# Editing a minibinder against a DUF4870 domain-containing protein

The target is a DUF4870 domain-containing protein from a Chloroflexota bacterium.

Target sequence: MENKSELIEQLQSLIAIKILHAIALSFSFLYGPLTGLAWIIICLKNKKFEWDASTNTINFTALVVFLVLVWTKRLLDKKIETIKSKLAG

Starting binder sequence: SEDAKEFMERHVDFFIAGVQANPNAELELNIAKTEILIFFSEGLGLKEKVKQLKKLLAELEKAFAAQN

Predicted complex (target, then binder):
Amino acid sequence: MENKSELIEQLQSLIAIKILHAIALSFSFLYGPLTGLAWIIICLKNKKFEWDASTNTINFTALVVFLVLVWTKRLLDKKIETIKSKLAG
Amino acid sequence: SEDAKEFMERHVDFFIAGVQANPNAELELNIAKTEILIFFSEGLGLKEKVKQLKKLLAELEKAFAAQN
Repeated sequence: MENKSELIEQLQSLIAIKILHAIALSFSFLYGPLTGLAWIIICLKNKKFEWDASTNTINFTALVVFLVLVWTKRLLDKKIETIKSKLAG
Repeated sequence: SEDAKEFMERHVDFFIAGVQANPNAELELNIAKTEILIFFSEGLGLKEKVKQLKKLLAELEKAFAAQN
């Protein structure tokens, strides 16, 4: 069992990572799935396909990043809960 | 789930703040984004966010009509 000083340090580091992770997740959501779906809706409403290649690249990259960050969020939350459990007992 | 509600509430707040910081930019895109967020917020039962988003949508549609 690690001592409380080490556990507190690990928790502080993970909380800082979680804040940065949440910021990245928010931007990837806005530029990935939300923007992509909005463009699909606009194309369907206007019955026009007018795409910019750099816009598609940014949107696809943000979508991939969003999916990775959603996955890693669950891992990060599990680690934080484990450390909190050790501190409580 | 509560995780989905918390996620949606937070990101709706970020979206609204971003639109209000530059309210005349990318109007057609922001209208579509707002409609999408209303759809998901209604599905999650987030009544306060739906009200906020519908107000934003009306402002965006008014601005879009003024440009066209």

All structures and effects here come from computational prediction of the interface, not from measurement.

## Step 1: F14M

The starting binder is the first template, the design each edit is made on and compared with. What happens when F14, in its first helix, becomes a flexible methionine?

Result: Computed binding stays about level, and the template keeps F14. The phenylalanine rests against target S26, while methionine touches S26 and also reaches target L30. Either hydrophobic side chain seems to serve, and the added contact brings no clear benefit.

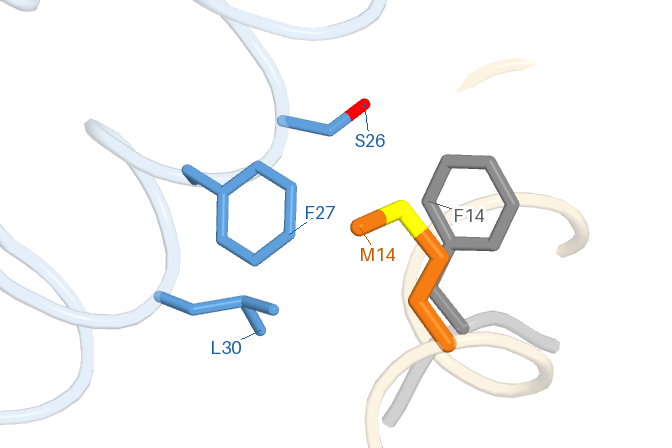
F14M beside target S26, F27 and L30, with the old side chain in gray, the new one in orange and target residues in blue. In every panel, a dashed line is a polar contact in that particular model; some don't hold up in repeat predictions, and the text doesn't count them.

## Step 2: I36V

In the binder's second helix, I36V shortens a branched side chain by one carbon. Does it matter?

Result: The edit is expected to enhance affinity, and V36 enters the template. Isoleucine lies against target L34, L37, A38 and I41. Valine keeps only L34 and L37, but binder F40 now meets target L37 as well. The smaller hydrophobic group may let the helix settle so that F40 can reach the surface.

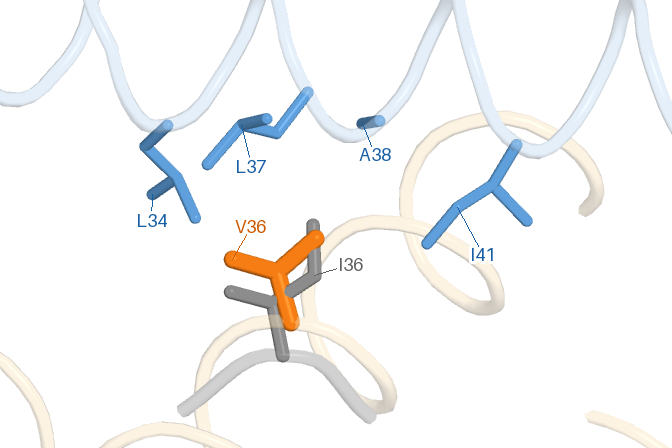
I36V with target L34, L37, A38 and I41.

## Step 3: D3E

What does lengthening an acidic side chain near the binder's N-terminus, with D3E, do?

Result: Predicted affinity hardly moves, so D3 stays. Both acids form a salt bridge with target K73. Glutamate also lies near the negative charge of target D77, which may offset any advantage from its longer reach.

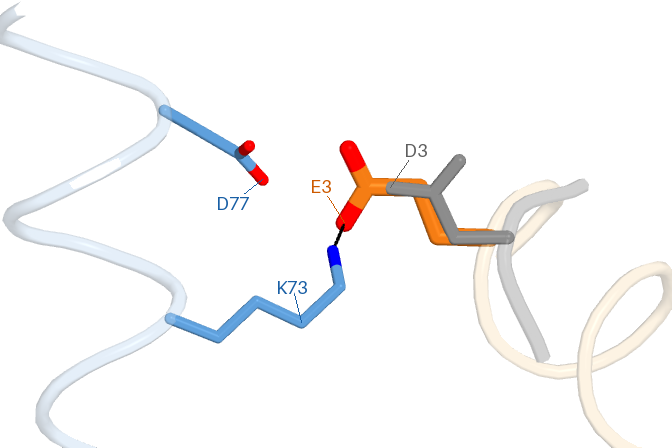
D3E near target K73 and D77.

## Step 4: E28K

E28K reverses a charge in the binder's second helix. How does the complex respond?

Result: Computed binding goes down, and the template retains E28. Both side chains lean on target I42, and lysine adds a salt bridge to target E50. These contacts do not explain the decline, but they show that a new salt bridge need not improve a design.

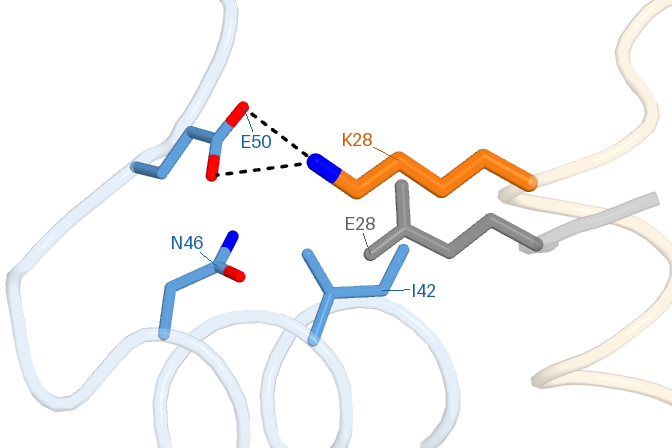
E28K alongside target I42, N46 and E50.

## Step 5: K33N

What follows when binder K33 gives way to a shorter, neutral asparagine?

Result: K33N is predicted to destabilize the complex greatly and is set aside. Lysine stretches across target L34, T35 and A38, whereas the asparagine variant cannot be placed reliably on the target. Lysine's long hydrocarbon stem probably supplies packing that a short polar amide cannot.

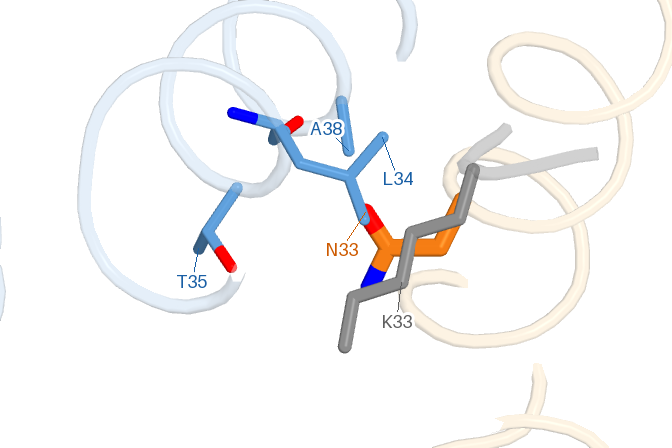
K33N with target L34, T35 and A38.

## Step 6: L37V

Binder L37V keeps a hydrophobic side chain but makes it smaller. Which way does the prediction go?

Result: Computed binding goes down sharply, so leucine remains. Binder L37 nestles against target F29 and L34, and with valine no dependable binding arrangement emerges. Valine may be too short to span those residues, and it also favors helices less than leucine does.

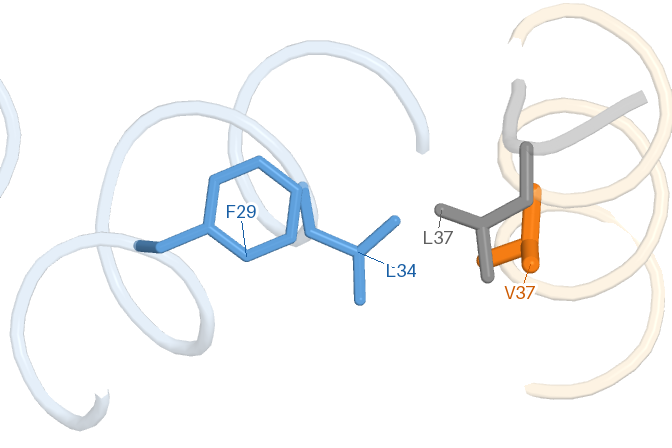
Binder L37V next to target F29 and L34.

## Step 7: A32P

What is the effect of replacing A32, within the binder's second helix, with proline?

Result: A32P is expected to reduce affinity substantially and is not kept. Proline touches target A38, I41 and I42 just as alanine does, but binder E28 loses target I42 and binder L29 loses target W39. Proline cannot donate a backbone hydrogen bond, so it likely distorts the helix and displaces the preceding turn.

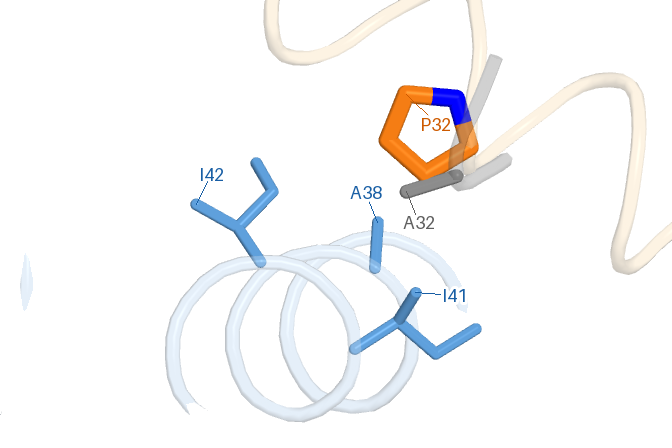
A32P facing target A38, I41 and I42.

## Step 8: A58E

A58E adds a negative charge to the binder's third helix. What comes of it?

Result: The predicted stability of the complex is essentially unchanged, and A58 stays. Neither residue makes lasting contact with the target, which probably explains why the charge is tolerated.

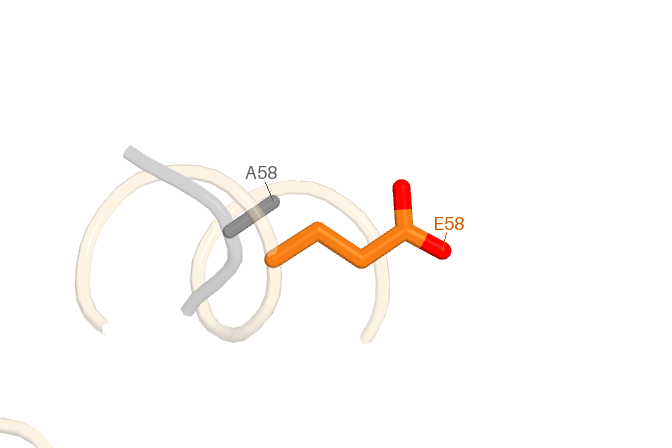
A58E, with no target residue near enough to draw.

## Step 9: A32V

Back at binder position 32, how does valine compare with alanine?

Result: A32V is predicted to destabilize the complex severely, leaving the template as it is. Valine still meets target A38, I41 and I42, and binder L29 gains target A38, but binder F40 parts from target L37. Valine branches right beside the backbone, and that rigid bulk may shift how the helix sits on the target.

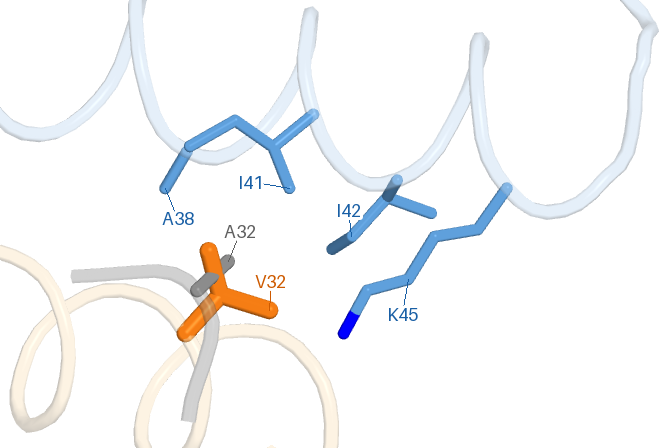
A32V among target A38, I41, I42 and K45.

## Step 10: E35G

What happens when E35G removes a side chain from the binder's second helix?

Result: Computed binding goes far down, and E35 is retained. The glutamate forms a salt bridge with target K45, while glycine has no persistent target contact. Both the lost charge pair and glycine's tendency to loosen helices could contribute, and this edit cannot separate them.

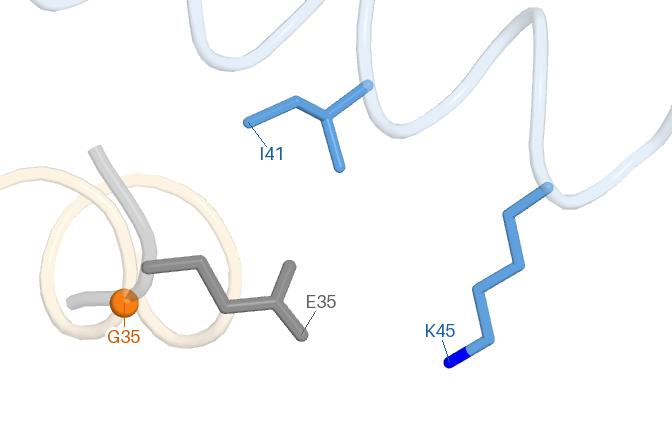
E35G near target I41 and K45.

## Step 11: V36N

Asparagine is close to valine in size, but polar. How does it fare at binder position 36?

Result: The edit is expected to reduce affinity greatly, so V36 stays. Valine sits against target L34 and L37, but with asparagine the binder's placement becomes uncertain. Those leucine side chains offer an amide no hydrogen-bond partners, so burying it there is probably costly.

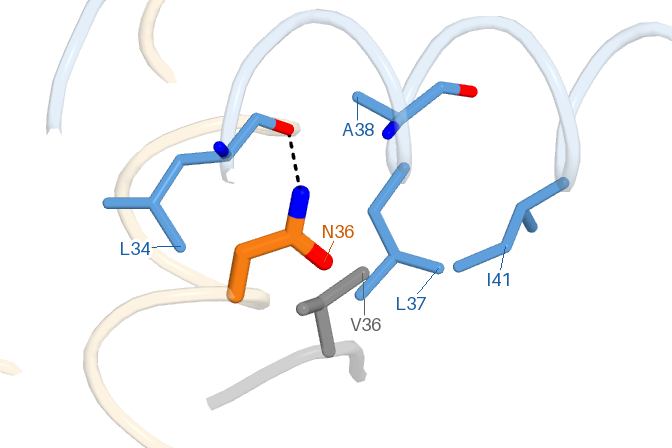
V36N beside target L34, L37, A38 and I41.

## Step 12: V36L

And what if binder V36 becomes leucine, which is hydrophobic and larger?

Result: Computed binding goes down steeply, and the template again keeps valine. Leucine holds target L34 and L37 and extends to A38 and I41, while binder F40 loses its contact with target L37. The pattern resembles that of the original isoleucine. Together, the variants suggest that this site needs a nonpolar side chain small enough to let F40 approach.

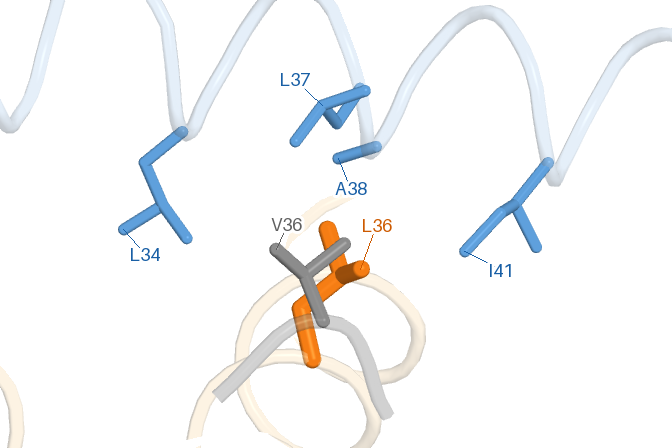
V36L with target L34, L37, A38 and I41.

## Step 13: E48D

E48D shortens an acidic side chain in the binder's third helix. Does the prediction shift?

Result: The edit is predicted to stabilize the complex, and D48 joins V36 in the template. Neither glutamate nor aspartate consistently touches the target, so the contacts leave the gain unexplained. An indirect effect on the binder's own fold is possible.

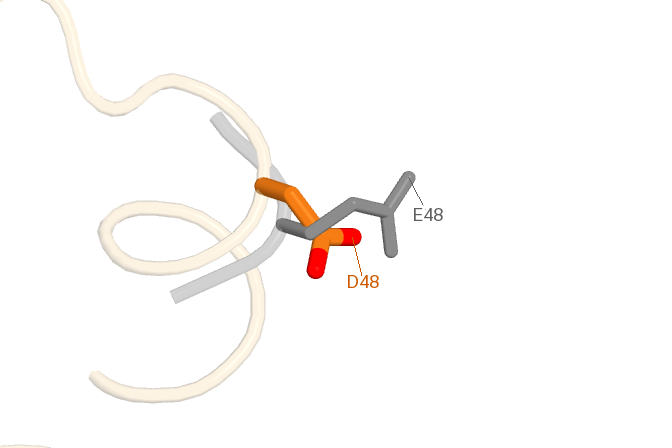
E48D, with no target residue close enough to show.

## Step 14: H11S

In the binder's first helix, H11S trades a ring for a small hydroxyl-bearing side chain. What is the consequence?

Result: Computed binding goes up by a large margin, and S11 is carried forward. Serine preserves the hydrogen bond to target S26 and the contact with target F29, giving up histidine's packing against S26. Nearby, binder F7 gains target F66, and binder R10 settles against target A22 and hydrogen-bonds to its backbone. The smaller residue plausibly lets this helix draw closer to the target.

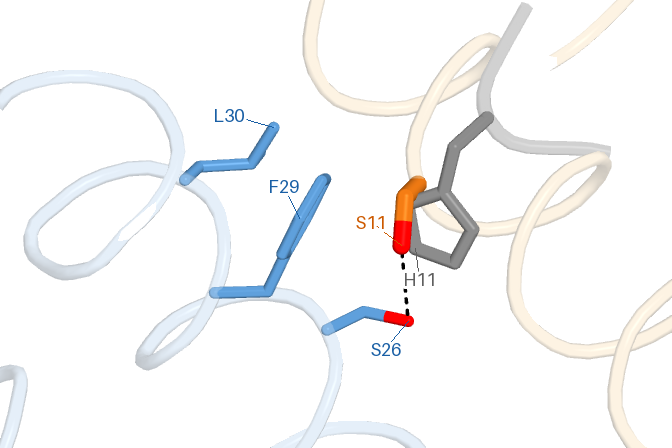
H11S next to target S26, F29 and L30.

## Step 15: F7L

How does the new template respond when its aromatic F7 becomes leucine?

Result: Expected affinity is much the same, and F7 remains. Leucine keeps target L25, S26 and F66 but misses F29. Elsewhere, binder S11 picks up target L30 as binder F15 loses it, and binder L29 loses target A38. A nonaromatic hydrophobic residue appears to cover enough of this patch.

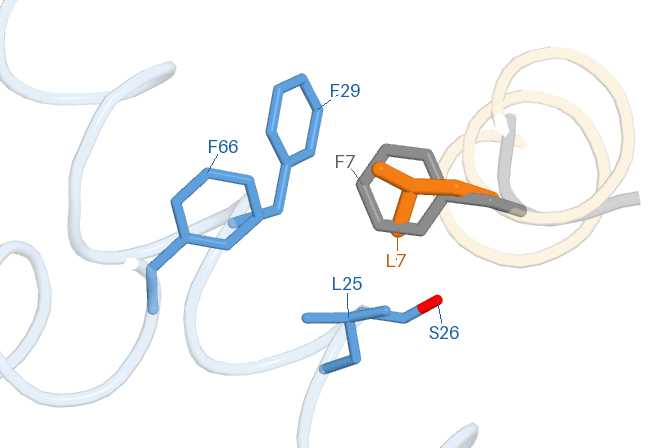
F7L among target L25, S26, F29 and F66.

## Step 16: L29F

L29F makes the opposite exchange in the binder's second helix. What does a ring do here?

Result: Computed binding holds roughly steady, so the template keeps leucine. Both side chains lie against target A38, W39 and I42, although the edit costs binder K33 its hydrogen bond to target T35. The site seems to have room for a ring without rewarding it.

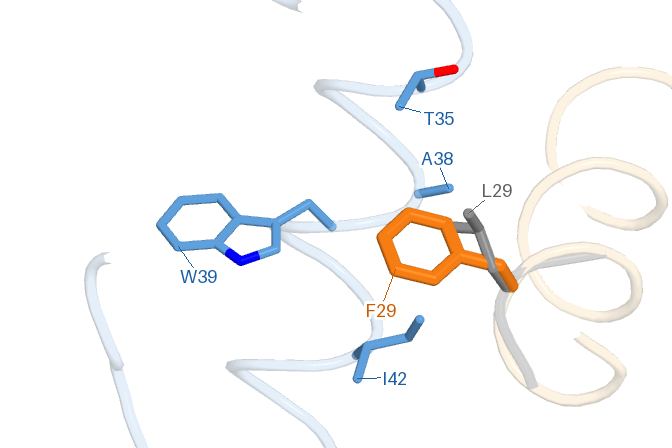
Binder L29F with target T35, A38, W39 and I42.

## Step 17: A32R

What happens when binder A32 becomes a long, positively charged arginine?

Result: The complex is predicted to be about as stable as before, and A32 stays. Arginine keeps target A38 and I42, adds I41, and brings its charge near the likewise positive K45. Binder L29 loses target W39, binder F40 loses target L37, and the salt bridge from binder E35 to target K45 disappears.

The contacts do not explain why these losses cost so little. Arginine's flexible stem may fit where valine and proline do not, though those edits belong to an earlier template.

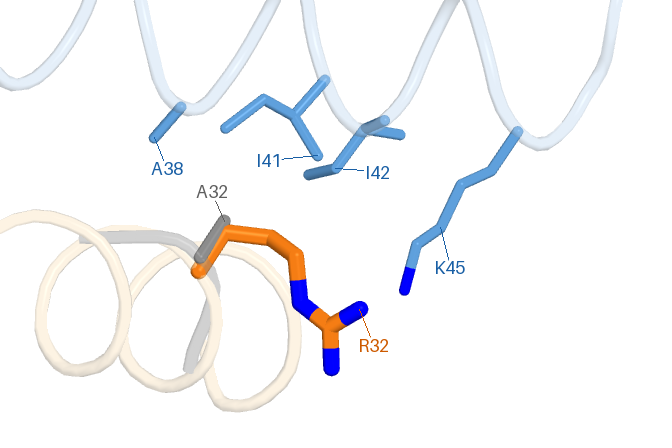
A32R facing target A38, I41, I42 and K45.

## Step 18: F14L

With S11 now one turn away, how does leucine do in place of binder F14?

Result: Predicted affinity shows little change, and F14 is kept. In this template the phenylalanine touches target I23, S26 and F27. Leucine reaches only F27, and binder R10 loses its hydrogen bond to target S26. As with methionine, the position appears tolerant of different hydrophobic shapes.

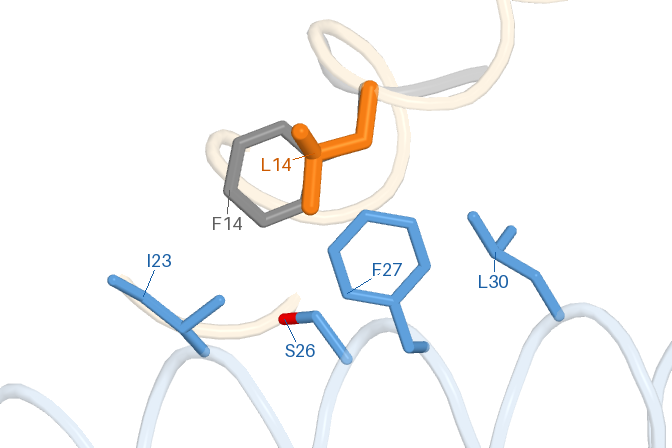
F14L beside target I23, S26, F27 and L30.

## The final design and what the target wants

The best design carries I36V, E48D and H11S. Its computed binding is far above that of the starting binder, and its interface is predicted with confidence.

Final binder sequence: SEDAKEFMERSVDFFIAGVQANPNAELELNIAKTEVLIFFSEGLGLKDKVKQLKKLLAELEKAFAAQN

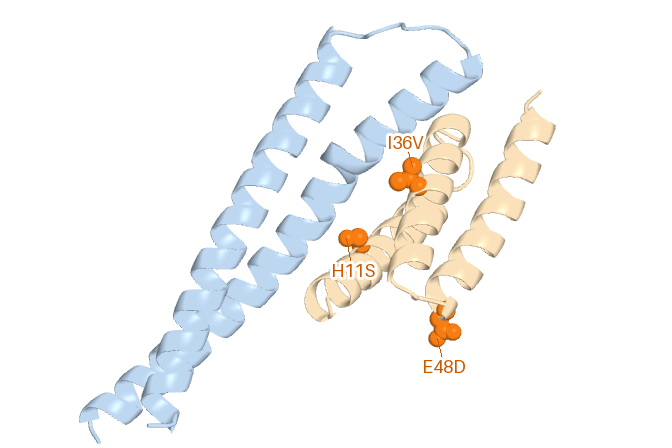
The whole final complex, with the target in pale blue, the binder in pale orange and the side chains changed by H11S, I36V and E48D as orange spheres.

The predictions favor a binder that lays its first two helices against the target's largely hydrophobic helical surface. In the first, binder F7, M8, F14 and F15 cover a patch that includes target I23, L25, F27, F29, L30 and F66. Binder positions 7 and 14 accept the other hydrophobic residues tried. Position 11 does much better with serine than histidine, keeping a hydrogen bond to target S26 while binder R10 reaches the backbone of target A22.

In the binder's second helix, the predictions favor a compact nonpolar valine at 36, leucine at 37 and a long lysine at 33, all gathered around target L34, with binder F40 against target F29 and L37. Binder position 29 takes leucine or phenylalanine, and alanine suits 32, although arginine is tolerated. Glutamates are favored at binder 35, opposite target K45, and at binder 28, beside target I42 and N46. Away from the interface, binder D48 is preferred for reasons that remain unclear.

The binder edits that the predictions advise against are proline or valine at 32, glycine at 35, lysine at 28, shortening at 33 or 37, and a polar or larger side chain at 36.